Editing a minibinder against a Bosea 2'-5' RNA ligase

The surface that the binder covered on the target, a 2'-5' RNA ligase from an unclassified Bosea, consisted mostly of strands and loops. The strands presented histidines, hydroxyl groups and aromatic rings, while the loops were rich in glycine, proline and arginine.

Target sequence: MTPVDVCDLPMPDLSLPQNLRGPPRAGSRESVAIFFALLPEPDTASNIAHLAGDLRAEFNLHGRLRPTRLLHVSLNKVGNFIELPEEIVAAALEAGRMVEAHQFAVSLDRFLSFSGGEPHAFVLCCGEDLAALSTLRRNIDRALKRVGLKPGGQAGSTPHVTILYDRELVPSMGLERPIGWVARDFVLIESFQGQSRYEILGRWPLHPLC

Starting minibinder, 72 residues: KKYYVEAYIFYGGDIFYFEFEFETDEDNLNAAALTAFVLELFKEYAIEYPDPDDSGDDDDYPLSYKIYYYEI

Backbone model:
Amino acid sequence: MTPVDVCDLPMPDLSLPQNLRGPPRAGSRESVAIFFALLPEPDTASNIAHLAGDLRAEFNLHGRLRPTRLLHVSLNKVGNFIELPEEIVAAALEAGRMVEAHQFAVSLDRFLSFSGGEPHAFVLCCGEDLAALSTLRRNIDRALKRVGLKPGGQAGSTPHVTILYDRELVPSMGLERPIGWVARDFVLIESFQGQSRYEILGRWPLHPLC
Amino acid sequence: KKYYVEAYIFYGGDIFYFEFEFETDEDNLNAAALTAFVLELFKEYAIEYPDPDDSGDDDDYPLSYKIYYYEI
Repeated sequence: MTPVDVCDLPMPDLSLPQNLRGPPRAGSRESVAIFFALLPEPDTASNIAHLAGDLRAEFNLHGRLRPTRLLHVSLNKVGNFIELPEEIVAAALEAGRMVEAHQFAVSLDRFLSFSGGEPHAFVLCCGEDLAALSTLRRNIDRALKRVGLKPGGQAGSTPHVTILYDRELVPSMGLERPIGWVARDFVLIESFQGQSRYEILGRWPLHPLC
Repeated sequence: KKYYVEAYIFYGGDIFYFEFEFETDEDNLNAAALTAFVLELFKEYAIEYPDPDDSGDDDDYPLSYKIYYYEI
């Protein structure tokens, strides 16, 4: 694994570009993100996508809708890589295999924009009964540590489905009718950034409720 | 003058990497202007390609960056 290290150089002052001659040429290097997630069932994903279109129109948002096939709830981040090491994949798959947890309902009950840095993620948030999801996140975190991986990101973050990014903010509002499904499995995703493409590296069942 | 730029953008728990060549007639590169340009490129990228895995919540969702440039 060779993640890109962050250099502690001083941050320059931010300003809009001024006095530049000729446009700079820009590109991005391909990279992949590896993370555990819950996927909505296909019919539920379609319902989310329809709602997302309606909300985008209602609030005059301009961001492109996240494609239906990319809709998910993130669980645990493994890392970002320019060249994904096979040993990282193997370790993450072993971590997934170790996890035991029960099925649970996922319910999206409100929408809001995250108000951190721009662009703002416009999201559907999971409701307040998060005990089972939090347990799953902790079990995955423990399994990742046992295989020698350092879980990344914000494991305690509010569970949500991102539907678009925009410069505008929408305040938190409840959905008239929550959208949900039963989480029956969880997956390990390889996300090809800039390509709108996920590959499922692994999938593990959650145990049925009694 | 001609510069090679590398930028690392940290957003939503993901790392984004950009590299590009930049040409200007200015005698001195304005680092703040370059930074603002790169951040605007990223914002437009994220809006157009809603791929970022934003597993953070509202209070822990900072955008940060490291930008390097070299005259070539």

All structures and binding outcomes here were computed, and none was measured.

At the start, the binder met the target through two strands, a helix and an aspartate-rich loop. Its Tyr11 and Ile47 lay against target Pro119 and Tyr165, its Glu40 and Glu44 paired with target Arg167, and its loop reached target Ser74, His160 and Thr162. Each new design was made from the best design so far and compared with it.

Following the edit of leucine 41 to tyrosine, the complex showed improved predicted binding. Neither residue held a steady target contact from this helix position. The binder shifted, and its Asp58 lost a hydrogen bond to the backbone of target Ser115. The contacts did not explain the gain. Tyr41 was carried forward.

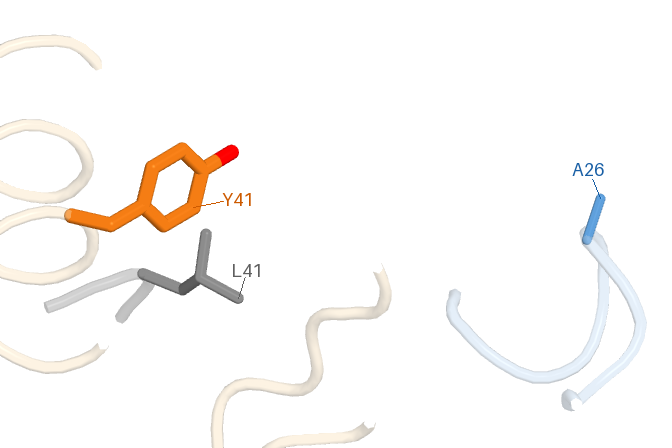
Leucine 41 to tyrosine near target Ala26, with the old side chain in gray, the new one in orange and the target in blue. Each close-up shows one of several predicted models, with close polar atoms joined by dashes; the description keeps to bonds found in a majority of the models.

The design with alanine 36 to lysine and aspartate 53 to serine showed improved binding in the model. Helix position 36 had no stable contact before or after. In the loop, Asp53 had formed a salt bridge with target Arg66 and hydrogen bonds to target His72, Ser74 and Thr162. Ser53 instead rested on target Phe35 and bonded to His72 and Ser74 through its backbone. As the binder moved, its Asp54 took over the Arg66 salt bridge, suggesting that one carboxylate sufficed there. Neither edit was tested alone, and both were kept.

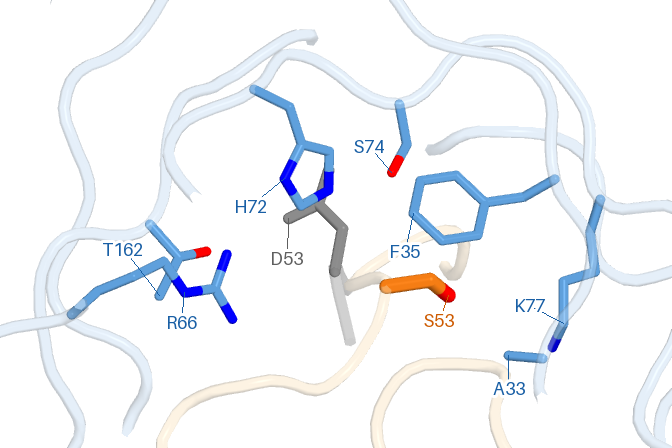
Aspartate 53 to serine among target Phe35, Arg66, His72, Ser74 and Thr162.

As far as predicted binding went, combining tyrosine 8 to tryptophan, isoleucine 15 to lysine, aspartate 54 to threonine and serine 55 to glutamate was detrimental. On the strands, Trp8 only grazed target Ile82, while Lys15 retained the contacts with target Asn80. In the loop, Thr54 still bonded to target Tyr165 but gave up the Arg66 salt bridge and the Thr162 hydrogen bond. Glu55 made only glancing contacts where serine had sat against target Lys77. Moving the negative charge along the loop may have been costly, though the four edits could not be separated. All were dropped.

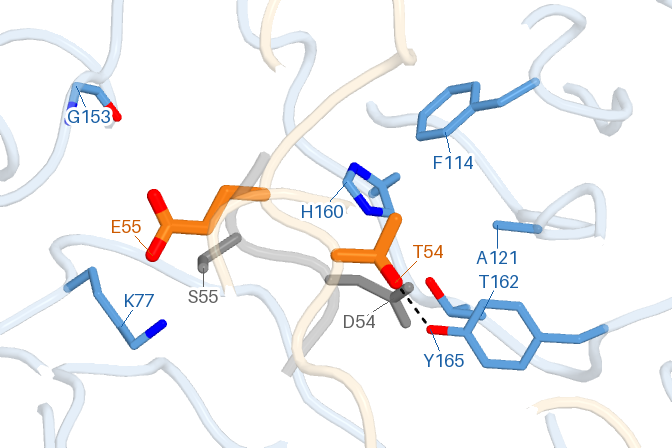
Aspartate 54 to threonine and serine 55 to glutamate, with target Lys77, His160, Thr162 and Tyr165.

Changing tyrosine 11 to valine, phenylalanine 18 to threonine, alanine 46 to phenylalanine and aspartate 51 to threonine hurt predicted binding severely. The binder could no longer be placed reliably, so its new contacts were unknown. Previously, strand residue Tyr11 had covered target Pro119 and Tyr165, and loop residue Asp51 had bonded to the backbone of target Gly194 and Ser196. Binder Phe18 and Ala46 had made only faint contacts. Valine would lack the reach and hydroxyl of tyrosine, but no single edit could be blamed, and none was kept.

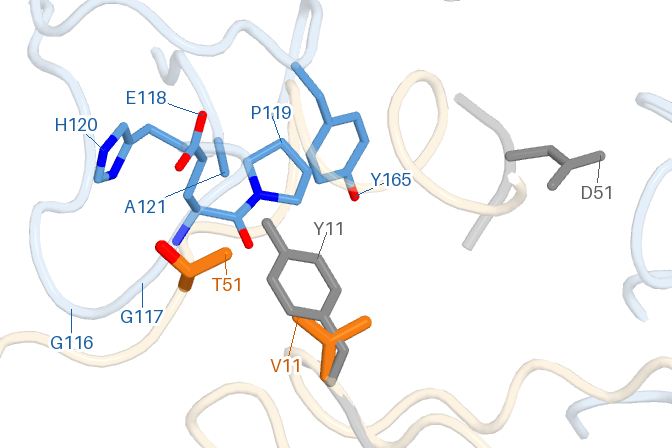
Aspartate 51 to threonine and tyrosine 11 to valine, overlaid on the earlier pose, with target Gly116 through Ala121 and Tyr165.

Given phenylalanine 18 to glutamine alone, the model expected greatly diminished binding. Again there was no dependable placement. Phe18, on the second strand, had merely brushed target Gln193, too little to explain the loss. Its ring may have supported the binder's own fold in a way that a polar amide could not. Phenylalanine stayed.

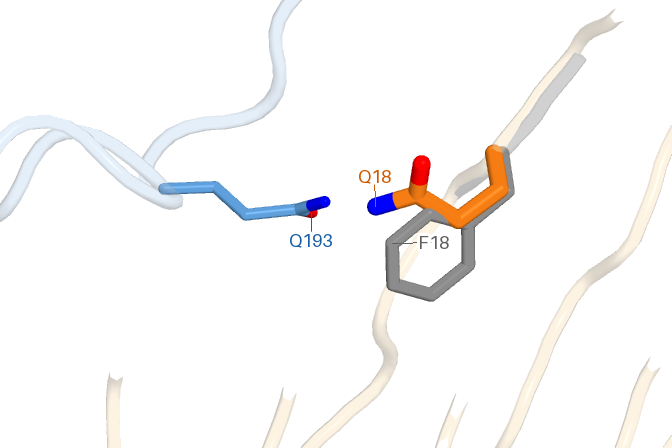
Phenylalanine 18 to glutamine, overlaid on the earlier pose, beside target Gln193.

The design combining leucine 29 to isoleucine, alanine 46 to isoleucine, glutamate 48 to lysine and proline 50 to glycine was predicted to bind more tightly than the best design so far. On the helix, Ile46 settled against target Pro119 and Tyr165, which alanine had scarcely reached, plausibly giving those rings more nonpolar cover. Lys48 lost a backbone hydrogen bond to target Arg64. In the loops, Ile29 lightly touched target Leu16, and Gly50 gave up proline's packing against target Arg64, Arg66 and Tyr165, perhaps in exchange for useful flexibility. The binder also shifted, and the credit could not be divided. All four edits were carried forward.

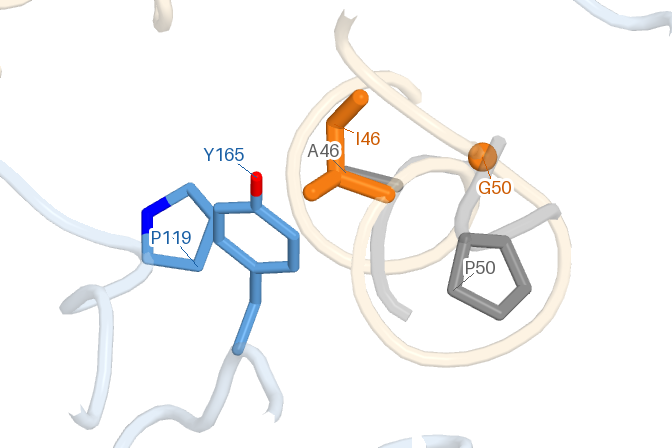
Proline 50 to glycine and alanine 46 to isoleucine, with the old binder overlaid on the new pose, near target Pro119 and Tyr165.

Following glutamate 19 to aspartate and phenylalanine 42 to asparagine, the complex showed severely impaired predicted binding and had no trustworthy arrangement. Strand residue Glu19 had only skimmed target Arg25, Gly27 and Ser28, and helix residue Phe42 had hardly met target Pro119. Such light contacts did not account for the result, although replacing a large hydrophobe with asparagine, a poor helix former, might have unsettled the fold. Both edits were discarded.

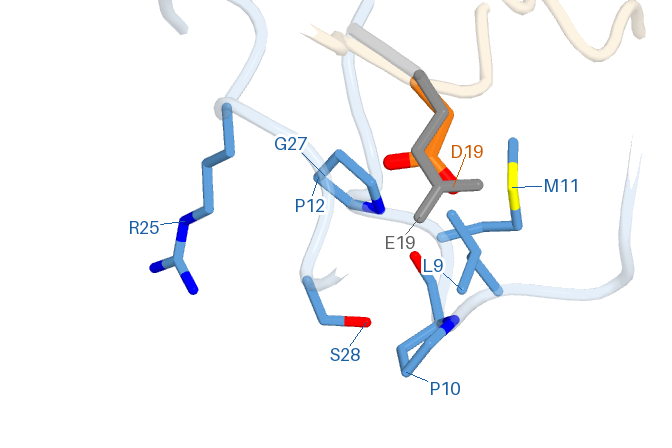
Glutamate 19 to aspartate, overlaid on the earlier pose, near target Arg25, Gly27 and Ser28.

The isoleucine 47 to tyrosine design showed reduced computed binding. At this helix position, tyrosine preserved the backbone hydrogen bond with target Arg64 and the packing against target Pro119, Asp166 and Arg167. It also reached target Tyr165 and hydrogen bonded to target Glu118. These added contacts left the decline unexplained, though the site may simply have suited a compact aliphatic side chain. Isoleucine was retained.

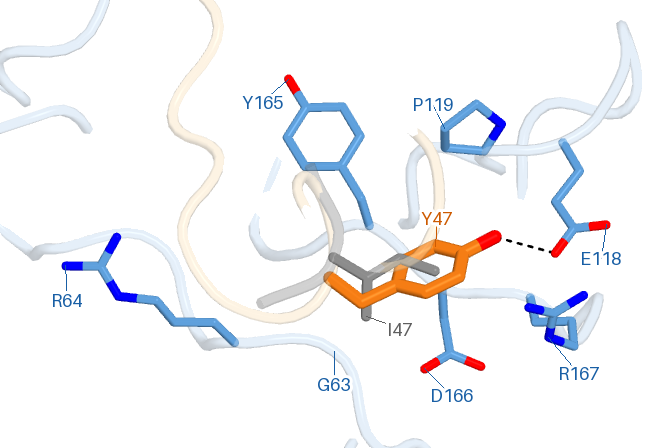
Isoleucine 47 to tyrosine among target Arg64, Glu118, Pro119, Tyr165, Asp166 and Arg167.

For modelled binding, glutamate 44 to aspartate together with proline 62 to lysine was about neutral. The shorter acid on the helix still formed the salt bridge with target Arg167, suggesting that either length could serve. In the loop, Lys62 lay more closely against target Gly116 than proline had, while binder Asp60 lost its packing there. Neither edit was adopted.

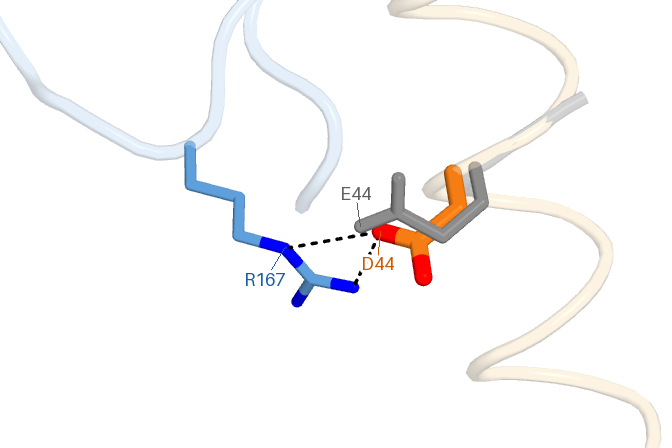
Glutamate 44 to aspartate beside target Arg167.

The serine 55 to threonine edit was essentially neutral for predicted binding. Both small hydroxyl residues sat against target Phe35 and Lys77, so the loop apparently had room for an extra methyl group. The binder moved, its Asp14 gaining a salt bridge with Lys77 and its Asp51 losing a hydrogen bond to target Ser196. Such trades may have cancelled out. Serine stayed.

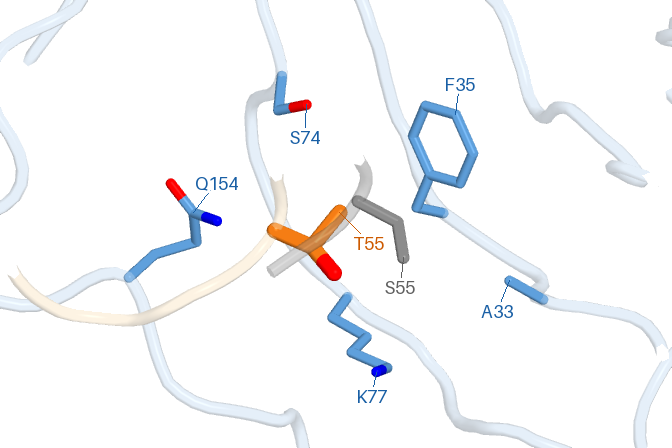
Serine 55 to threonine with target Phe35, Ser74, Lys77 and Gln154.

Given proline 62 to lysine by itself, the model expected roughly unaltered binding. Lysine, like proline, only grazed target Gly116. Together with the earlier paired edit, this suggested that the position contributed little with either side chain. The edit was not kept.

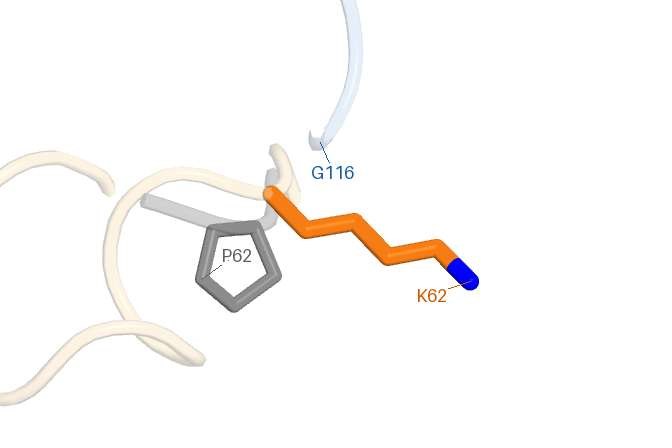
Proline 62 to lysine beside target Gly116.

The design with aspartate 14 to serine, phenylalanine 16 to threonine, glutamate 40 to threonine and lysine 43 to glutamine was predicted to bind far less tightly than the best design so far. On the second strand, position 14 remained in slight contact, and Thr16 lost the ring's packing against target Gln193. On the helix, Thr40 lost the salt bridge to target Arg167, and Gln43 lost the one to target Glu118 while staying against Pro119. Removing complementary charges was a plausible cause, but it was not isolated from the strand edits. The set was rejected.

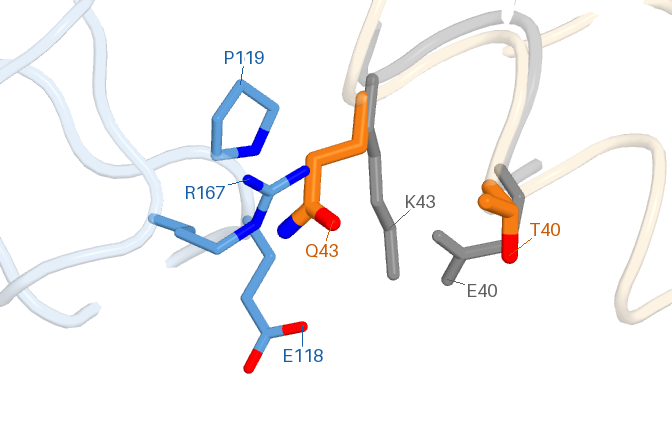
Lysine 43 to glutamine and glutamate 40 to threonine, with target Glu118, Pro119 and Arg167.

Following tyrosine 11 to lysine and tyrosine 45 to phenylalanine, the complex showed impaired binding in the model. Tyr11 had hydrogen bonded to the backbone of target Pro119 and rested on Pro119 and Tyr165, whereas Lys11 found no lasting partner. On the helix, Phe45 lay against target Gln193 and Gly194, where tyrosine had only brushed target Ala26. Losing the ring and hydroxyl at position 11 probably outweighed that gain, though the whole binder also shifted. Neither edit was kept.

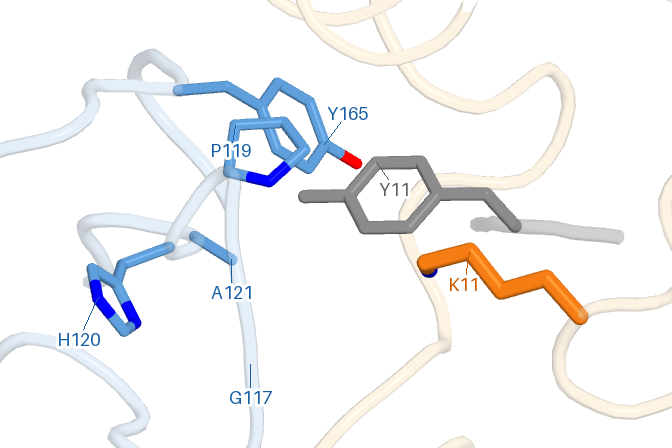
Tyrosine 11 to lysine near target Pro119, His120, Ala121 and Tyr165.

The design carrying tyrosine 8 to leucine, isoleucine 15 to phenylalanine, phenylalanine 20 to histidine and leucine 63 to glutamine showed sharply reduced predicted binding. On the strands, Leu8 lost contact with target Val6 and His20 no longer covered target Pro24, although Phe15 added packing against target Asn80. Loop position 63 remained marginal. The binder moved, and its Tyr17, Phe18 and Tyr41 lost interactions with target Gly27, Ala26 and Pro24, respectively. This suggested that the edits together loosened the hold on the target's N-terminal stretch, and all were dropped.

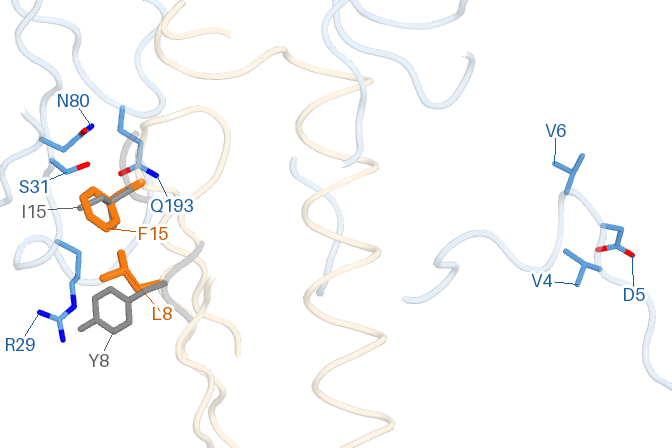
Isoleucine 15 to phenylalanine and tyrosine 8 to leucine, with target Val6, Arg29, Asn80 and Gln193.

In terms of predicted binding, glutamate 19 to leucine with phenylalanine 22 to tyrosine was detrimental. Both sat on the second strand, where position 19 touched the target only lightly before and after. Phe22 had nestled against target Leu16 and Leu20, but Tyr22 made no steady contact as the binder shifted. A hydroxyl may have been unwelcome beside those leucines, though an effect of Leu19 could not be excluded. Both edits were discarded.

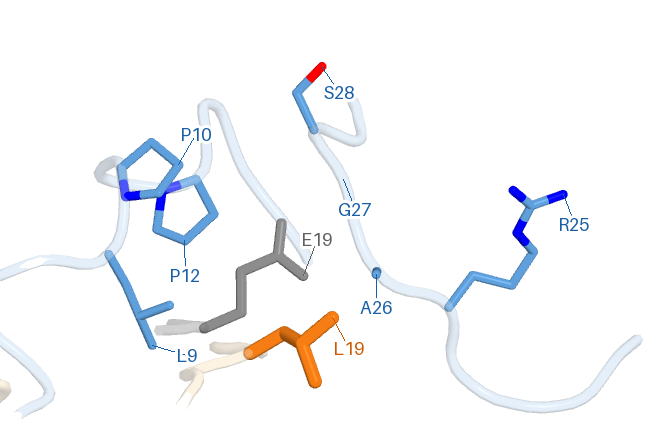
Glutamate 19 to leucine near target Arg25, Ala26, Gly27 and Ser28.

The best design overall carried leucine 29 to isoleucine, alanine 36 to lysine, leucine 41 to tyrosine, alanine 46 to isoleucine, glutamate 48 to lysine, proline 50 to glycine and aspartate 53 to serine. It was predicted to bind far better than the starting design, and its interface was modelled with confidence.

Final sequence: KKYYVEAYIFYGGDIFYFEFEFETDEDNINAAALTKFVLEYFKEYIIKYGDPSDSGDDDDYPLSYKIYYYEI

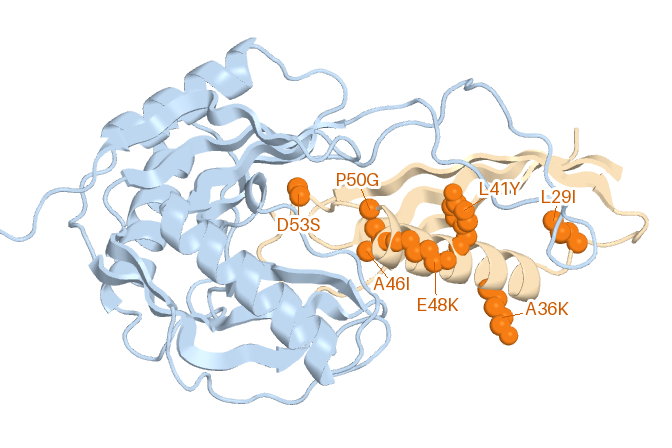
The whole final complex, with the target in pale blue, the binder in pale orange and the side chains that differ from the start as orange spheres.

The predictions favored covering target Pro119 and its surroundings with tyrosine at binder position 11 and isoleucines at 46 and 47. Beside that patch, they favored acids at 40 and 44 facing target Arg167, with either length tolerated at 44, and lysine at 43 facing target Glu118. Along the target's N-terminal stretch they favored aromatic rings: binder Tyr8, Phe18, Phe20, Phe22 and Tyr41, the last of which ended up against target Pro23 and Pro24. In the binder's loop, the preferred design had small residues at 50, 53 and 55, with Asp54 bonding to target His160 and Thr162.

Single edits argued against glutamine at binder position 18 and tyrosine at 47. Grouped edits argued, less specifically, against removing the helix's salt bridges, Asp54 or the aromatics at 8, 11, 16, 20 and 42, and against adding a hydroxyl at 22. Extra contacts did not guarantee better predicted binding, and a ring that hardly touched the target was not necessarily safe to replace.